Interviewer: The target is large ribosomal subunit protein uL29, with this sequence: MKTNKYVEELQAKSTTELNETLVAAKKELFNLRFQNATNQLDNTSRIKDVRKNIARIQTVISQKAKAAN

The starting nanobody, numbered sequentially along its chain, is: QVQLQESGGGLEQPGGSLRLSCATSGVSIEDILIGWYRQAPGKQRELVATFGFGGIIIYADFVEGRFTISRDNAKNTVYLQMNGLRPEDTAVYYCHAVRPDLSTLDGKQYWGQGTQVTVSS

This is the structural model for those sequences.
Amino acid sequence: MKTNKYVEELQAKSTTELNETLVAAKKELFNLRFQNATNQLDNTSRIKDVRKNIARIQTVISQKAKAAN
Amino acid sequence: QVQLQESGGGLEQPGGSLRLSCATSGVSIEDILIGWYRQAPGKQRELVATFGFGGIIIYADFVEGRFTISRDNAKNTVYLQMNGLRPEDTAVYYCHAVRPDLSTLDGKQYWGQGTQVTVSS
């Protein structure tokens, strides 16, 4: 069985911490798009990673909401 | 309806200065990511400077400390102070805004009509 260390770290967070992490990740994505446009540096890999992390955070939030009900 | 209107372009000598203004209506500049792009003839539009999330300011490398972006929230206006102008700064300068939607990870983009900056050689 594969263990995703990032997902385990997310599962240890409170819902408040997860929402803060989610907002921060989304804001980072917008800033990366600007940085990618300015200096010819290819941030495409980081952009993909941040998108994946946003999806992971949303999944953990949804799982916690189900468990609380 | 969001509208962006640039002004302050013109003809300048190398080493001179210009201050561009972007008057914004239909949205508070505090709620958008707003800044400046430019397009020289035959080239693609490129970012000059913008406000990003977290109060950060992002400048293109070619700015090299010569330009300063600022804003006046009370006037709903964003500025680009351009010092040390060079002939290669000759371009149409556009005000650009993104109205981010964090729920969809998209952002509606808005462009002004552009203001011509010409730096004679």
């Amino acid at each position: 069985m594969k263990t995703n260390k990032y997902v385990e770290e997310l599962q240890a967070k409170s819902t408040t911490e997860l929402n803060e992490t989610l907002v921060a990740a989304k804001k980072e994505l917008f800033n990366l798009r600007f940085q990618n446009a300015t200096n010819q540096l290819d941030n495409t890999s980081r952009i993909k990673d941040v998108r994946k992390n946003i999806a992971r955070i949303q999944t953990v939030i949804s799982q916690k909401a189900k468990a609380a009900n | 309806q969001v509208q962006l209107q640039e002004s302050g372009g013109g003809l300048e000598q190398p080493g001179g200065s210009l201050r561009l203004s972007c008057a914004t209506s239909g949205v508070s500049i505090e709620d958008i990511l707003i800044g400046w792009y430019r397009q020289a003839p035959g080239k693609q539009r490129e970012l000059v400077a913008t406000f990003g999330f977290g109060g950060i300011i992002i400048y293109a490398d070619f700015v090299e400390g010569r330009f300063t972006i600022s804003r006046d929230n009370a006037k709903n206006t964003v500025y680009l102070q351009m010092n040390g102008l060079r002939p290669e700064d000759t371009a149409v300068y556009y005000c650009h805004a993104v109205r981010p939607d964090l729920s969809t990870l998209d952002g509606k983009q808005y462009w002004g009509q552009g203001t011509q900056v010409t730096v004679s050689s």

Designer: All structures and effects on binding here are computed rather than measured.

Interviewer: Would p.Glu30Leu, in the binder's CDR1, be expected to raise or lower binding relative to the starting design?

Designer: Raise it, most likely. Neither glutamate nor leucine keeps a steady contact with the target here. Binder Ala60 gains a contact with target Thr38, but that distant change offers no clear explanation. The variant becomes the current lead.

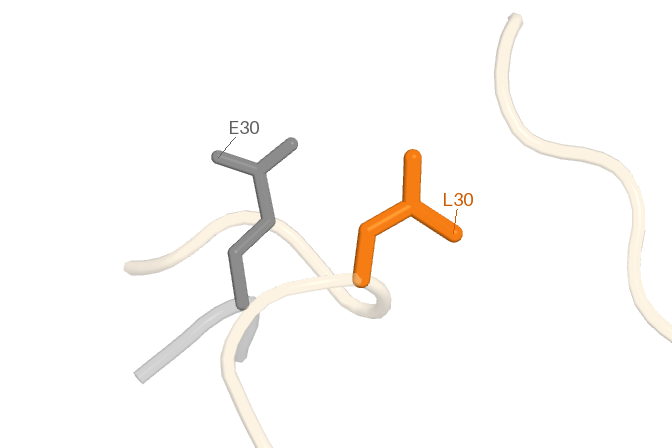
The p.Glu30Leu site, with the old side chain gray and the new one orange; target residues, blue in close-ups, are too distant to appear. These views use one predicted model apiece and draw its polar contacts as dashes; the text follows the consensus of the predictions, so the two can differ.

Interviewer: After p.Ser103Glu in CDR3, does the nanobody bind more or less avidly?

Designer: Apparently neither; predicted binding looks unchanged. Serine only grazes target Lys26, and glutamate does the same, forming no salt bridge despite its complementary charge. Ser103 stays.

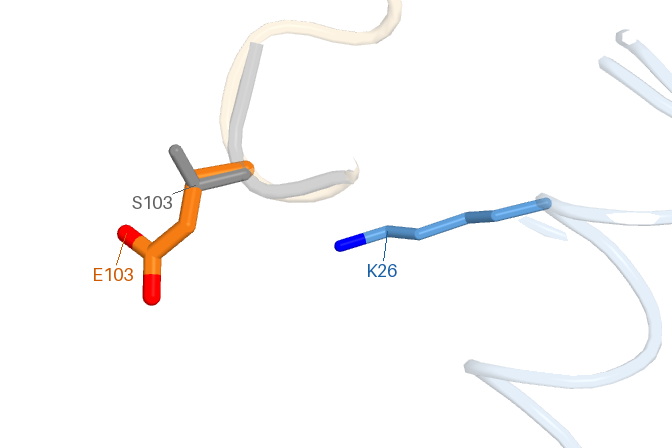
The p.Ser103Glu substitution beside target Lys26.

Interviewer: How does p.Leu102Phe, also in CDR3, look for binding?

Designer: Poor; modelled binding deteriorates. Both residues make a backbone hydrogen bond to target Lys26 and lie against target Lys26, Lys27 and Phe30. Binder Asp106 even gains a salt bridge to target Arg33, so the contacts don't explain the decline. Leu102 stays.

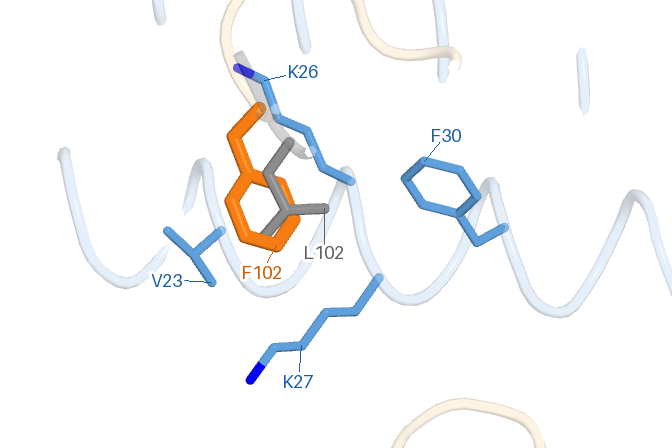
The p.Leu102Phe substitution with target Val23, Lys26, Lys27 and Phe30.

Interviewer: Would p.Asp101Gly in CDR3 tighten or loosen the grip on the target?

Designer: Loosen it greatly, the prediction says. Aspartate only brushes target Phe30, yet with glycine the binder cannot be placed confidently on the target. Perhaps aspartate helps shape the loop, and glycine allows too much flexibility. The current lead keeps Asp101.

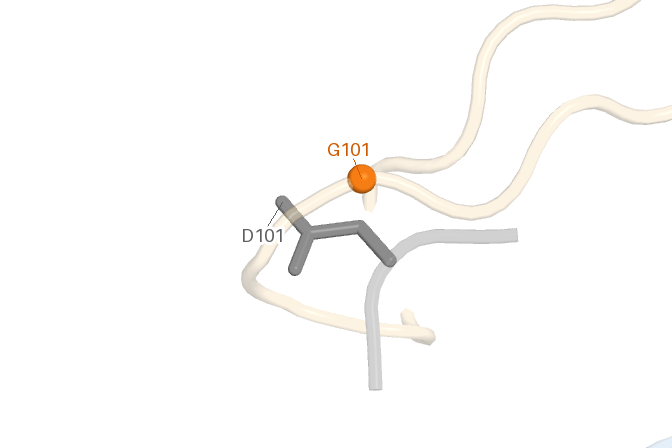
The p.Asp101Gly variant laid onto the earlier design's pose, with no target residue near enough to draw.

Interviewer: Is the CDR2 variant p.Gly52Leu predicted to bind less well than the current lead?

Designer: No; far better binding is expected. Glycine scarcely reaches target Asn31, whereas leucine rests against target Asn31, Phe34 and Gln35. Binder Phe53 also gains packing against that asparagine, although binder Ile56, Ile58 and Ala60 lose contact with target Asn31, Gln35 and Thr38, respectively. Leucine plausibly fills an empty space along the target helix with nonpolar surface. It joins Leu30 in the current lead.

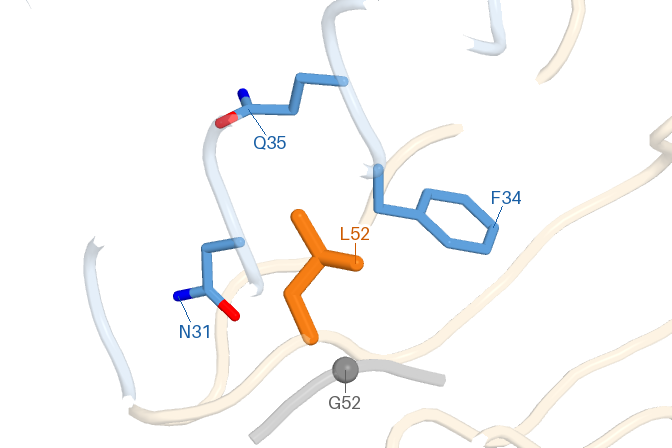
The p.Gly52Leu substitution with target Asn31, Phe34 and Gln35.

Interviewer: Relative to that lead, would p.Leu102Asp be expected to raise or lower binding?

Designer: Lower it, most likely. Leucine's backbone hydrogen bond to target Lys26 disappears, along with its packing against target Lys26 and Phe30. Elsewhere, binder Leu47 leaves target Phe34 and binder Leu105 leaves target Lys26. Binder Leu33 and Val98 reach target Phe30, and binder Asp106 pairs with target Arg33, without making up the difference. A short carboxylate probably suits neither the aromatic ring nor lysine's hydrocarbon stem. Leu102 stays.

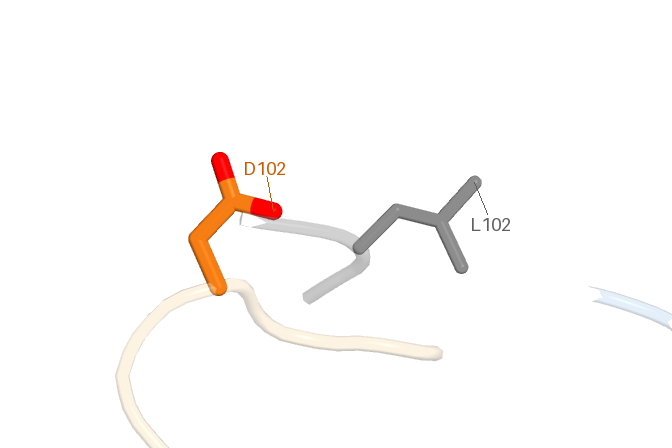
The p.Leu102Asp site, with the old binder laid onto the new pose and no target residue near enough to draw.

Interviewer: After p.Leu52Asp, does the nanobody bind more or less avidly?

Designer: Far less avidly, it seems from the prediction. Leucine sits against target Asn31, Phe34 and Gln35, while the aspartate variant has no reliable binding arrangement. Burying a charge beside an aromatic ring is likely costly, since the carboxylate must shed water. Leu52 stays.

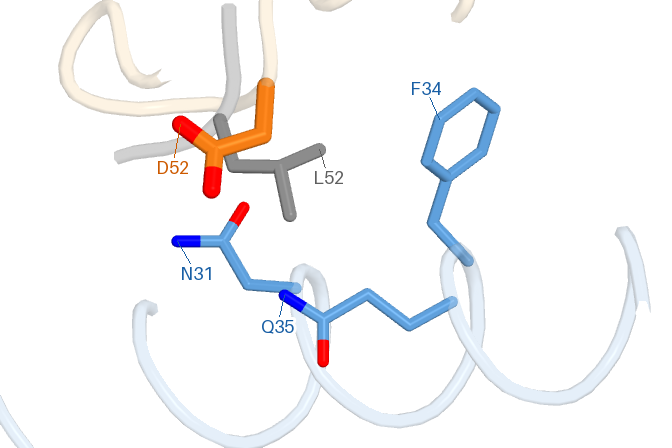
The p.Leu52Asp substitution with target Asn31, Phe34 and Gln35.

Interviewer: How does p.Leu52His look for binding?

Designer: Poor; computed binding weakens. Histidine retains leucine's packing partners and adds hydrogen bonds to target Gln35 and the backbone of target Asn31. However, binder Leu47, Thr50 and Ile58 all lose contact with target Phe34, with Ile58 shifting to target Gln35. The new hydrogen bonds apparently cannot repay the disturbed packing around that ring, so leucine remains.

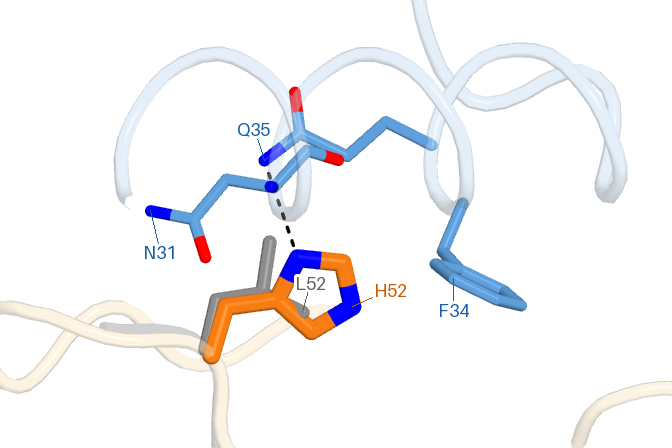
The p.Leu52His substitution with target Asn31, Phe34 and Gln35.

Interviewer: Would p.Leu52Thr tighten or loosen the grip?

Designer: Loosen it sharply, as modelled. Threonine still meets target Asn31 and Phe34 but no longer reaches target Gln35. Binder Ile58 picks up that glutamine, and binder Leu102 gains target Lys27. A shorter, more polar side chain may fit the space poorly, though these modest contact changes don't account for so large a drop. Leu52 stays.

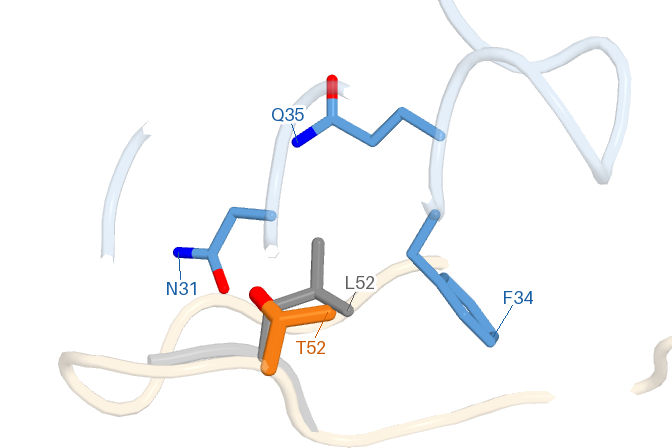
The p.Leu52Thr substitution with target Asn31, Phe34 and Gln35.

Interviewer: Would p.Gly107Gln, in CDR3, be expected to give weaker binding than the current lead?

Designer: No; better binding is predicted. Glycine hardly meets target Phe30, but glutamine settles against it, and binder Leu105 now contacts it too. Although glutamine is polar, its methylene groups and flat amide can cover an aromatic ring, which may explain the gain. Gln107 joins Leu30 and Leu52 in the current lead.

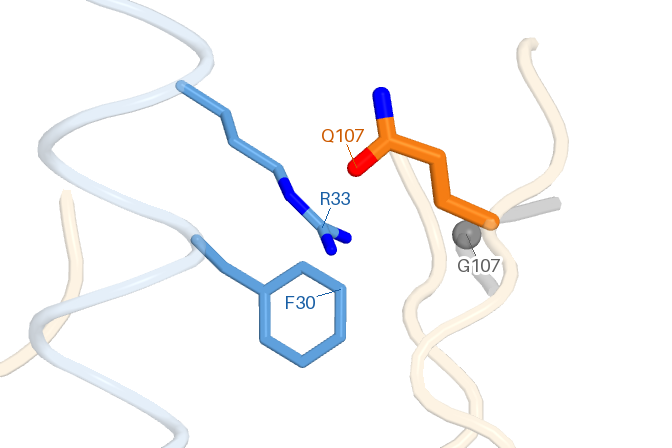
The p.Gly107Gln substitution with target Phe30 and Arg33.

Interviewer: Would the neighbouring substitution p.Asp106Glu be expected to raise or lower binding?

Designer: Neither; it would likely leave predicted binding unchanged. Both acidic side chains only skim target Phe30, so the extra methylene finds nothing new to hold. Asp106 stays.

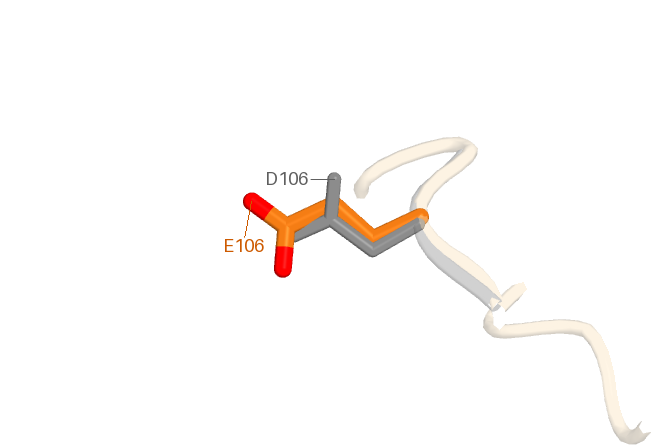
The p.Asp106Glu site, with no target residue near enough to draw.

Interviewer: After p.Asp106Phe, does the nanobody bind more or less avidly?

Designer: Apparently neither; computed binding is about the same. Phenylalanine could in principle stack with target Phe30, but like aspartate it makes only glancing contact. This position seems too peripheral for charge or aromatic character to matter much. The current lead is unchanged.

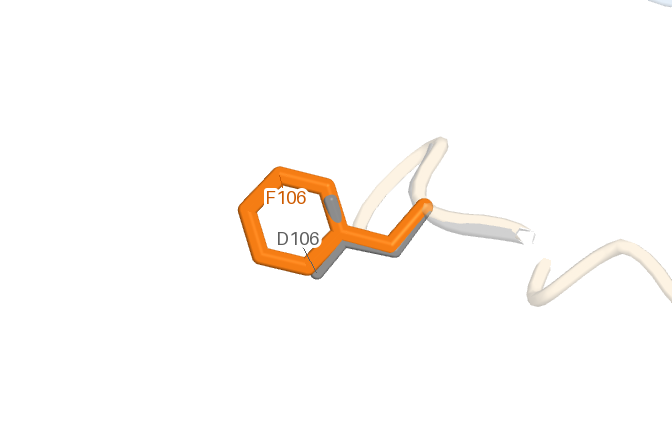
The p.Asp106Phe site, with no target residue close enough to appear.

Interviewer: How does p.Leu102Trp look for binding?

Designer: Unremarkable, with predicted binding unchanged. Tryptophan preserves the backbone hydrogen bond to target Lys26 and the packing against target Lys26 and Phe30. It adds target Lys27, while binder Tyr37 loses contact with target Phe34. There appears to be room for a large ring, so bulk alone is unlikely to explain phenylalanine's earlier result here. Leu102 stays.

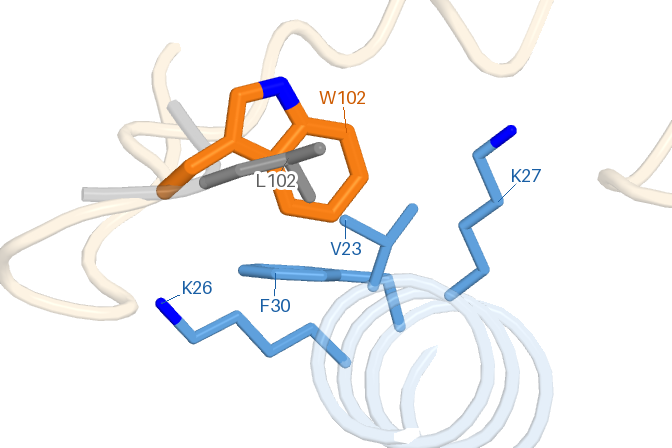
The p.Leu102Trp substitution with target Val23, Lys26, Lys27 and Phe30.

Interviewer: Would p.Phe53Gly in CDR2 tighten or loosen the grip?

Designer: It is predicted to loosen it severely. Phenylalanine spreads across target Lys27, Phe30 and Asn31 and makes a backbone hydrogen bond to that asparagine. Glycine retains only the hydrogen bond, and the binder adopts a different pose. The ring probably helps fix the binder's orientation on the helix. Phe53 stays.

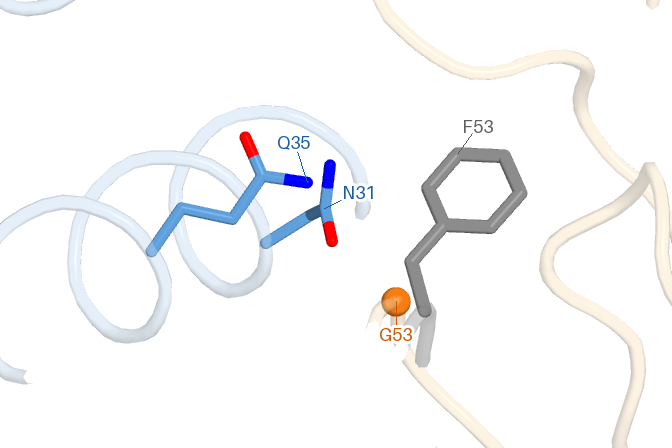
The p.Phe53Gly substitution with target Asn31 and Gln35, the old binder laid onto the new pose.

Interviewer: Would the CDR1 variant p.Leu33Ile be expected to bind less well than the current lead?

Designer: No, comparable binding is predicted. Leucine lies against target Phe34, and isoleucine touches target Phe30 as well. Either aliphatic shape seems adequate beside these rings, and the added contact brings no evident benefit. Leu33 stays.

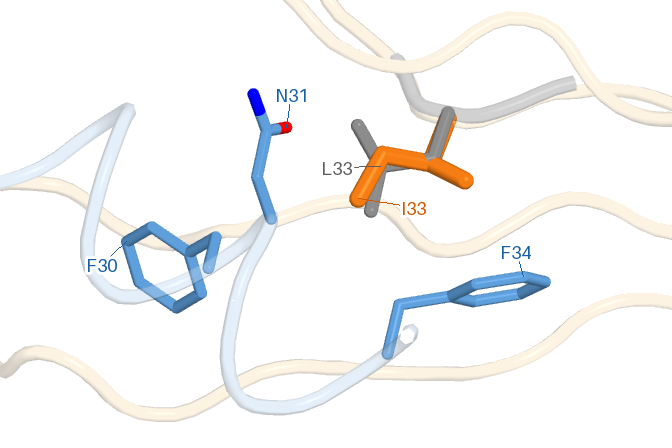
The p.Leu33Ile substitution with target Phe30, Asn31 and Phe34.

Interviewer: Would p.Ile56Val in CDR2 be expected to raise or lower binding?

Designer: Neither; binding is expected to stay about level. In the current lead, isoleucine only brushes target Asn31, as does valine, so trimming a carbon presumably sacrifices little. Ile56 stays.

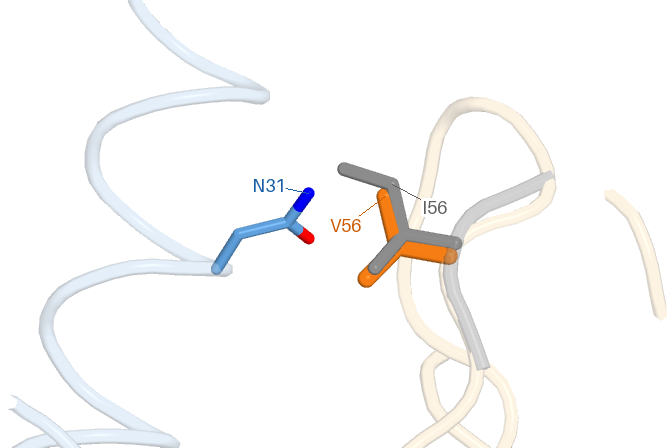
The p.Ile56Val substitution beside target Asn31.

Interviewer: After p.Leu52Gly, which restores the starting residue, does the nanobody bind more or less avidly?

Designer: Less avidly, by the prediction. Packing against target Asn31, Phe34 and Gln35 dwindles to a faint touch on the asparagine. Binder Ile58 regains target Gln35, while binder Tyr37 loses target Phe34. Leucine's filling of this space still seems useful with binder Gln107 present, and Leu52 is kept.

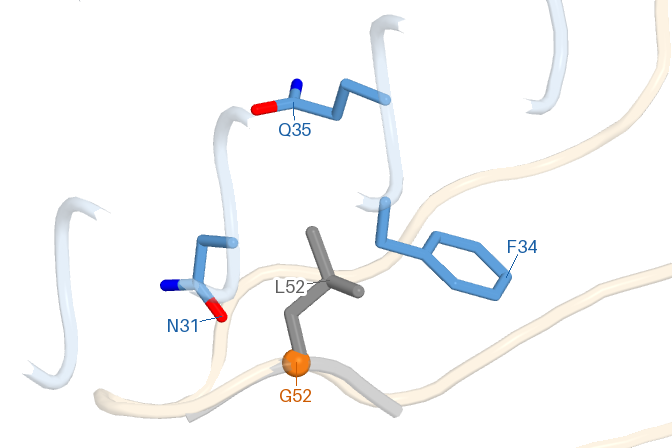
The p.Leu52Gly substitution with target Asn31, Phe34 and Gln35.

Interviewer: How does p.Ile58Gln in CDR2 look for binding?

Designer: Unremarkable; modelled binding is much the same. Isoleucine contacts target Phe34 and Gln40, the latter in a loop. Glutamine lies against target Gln35 and Gln40 and hydrogen bonds to the latter, but both it and binder Tyr37 lose target Phe34. The polar gain may roughly offset the lost nonpolar packing. Ile58 stays.

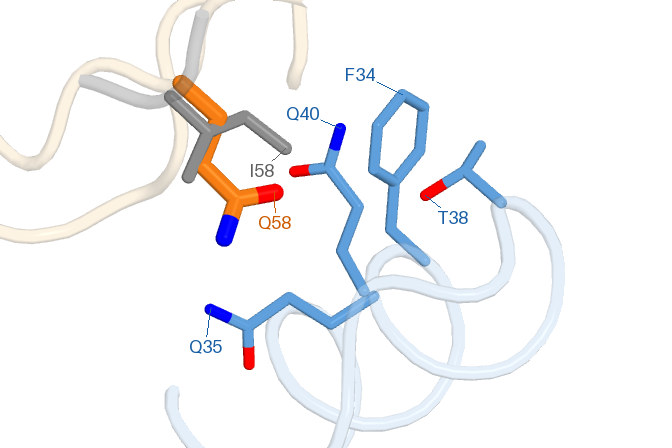
The p.Ile58Gln substitution with target Phe34, Gln35, Thr38 and Gln40.

Interviewer: Which design comes out best overall?

Designer: The one carrying p.Glu30Leu, p.Gly52Leu and p.Gly107Gln. It is predicted to bind far better than the starting nanobody, with a confidently modelled interface. Its sequence is: QVQLQESGGGLEQPGGSLRLSCATSGVSILDILIGWYRQAPGKQRELVATFLFGGIIIYADFVEGRFTISRDNAKNTVYLQMNGLRPEDTAVYYCHAVRPDLSTLDQKQYWGQGTQVTVSS

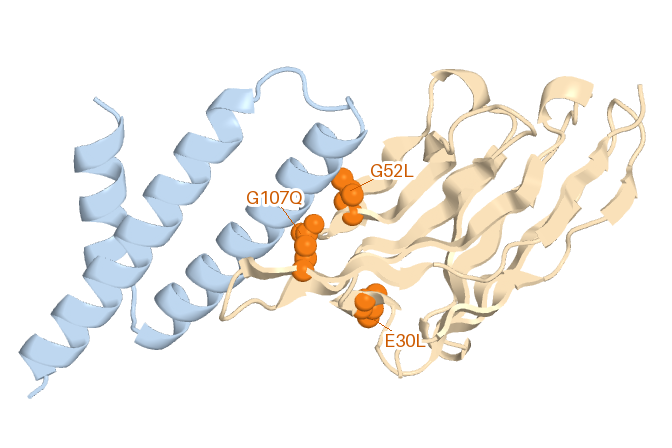
The whole final complex, with the target pale blue, the binder pale orange and the side chains that differ from the start as orange spheres.

Interviewer: What does this target want from a binder?

Designer: The predictions favor largely nonpolar cover for the helical face bearing target Phe30 and Phe34. Binder Leu33, Tyr37, Leu47, Thr50, Leu52, Ile58 and Val98 surround target Phe34, so the framework takes part alongside the loops. Binder Phe53, Pro100, Leu102, Leu105 and Gln107 gather around target Phe30. Backbone hydrogen bonds link binder Phe53, Leu102 and Leu105 to target Asn31, Lys26 and Arg33, respectively.

On the binder, they favor leucine at 52 over glycine, threonine, histidine or aspartate. They also prefer side chains that reach target Phe30, phenylalanine at 53 and glutamine at 107, over glycine. Position 102 suits leucine and tolerates tryptophan, but fares worse with aspartate or phenylalanine. Leucine at binder position 30 helps for reasons the contacts leave unclear, while the substitutions tried at 33, 56, 58, 103 and 106 make little difference.

The predictions argue against putting a carboxylate into the nonpolar contacts at binder positions 52 and 102, and against assuming that extra hydrogen bonds mean tighter binding. They also disfavor glycine in place of binder Asp101, which may support the interface while scarcely touching the target.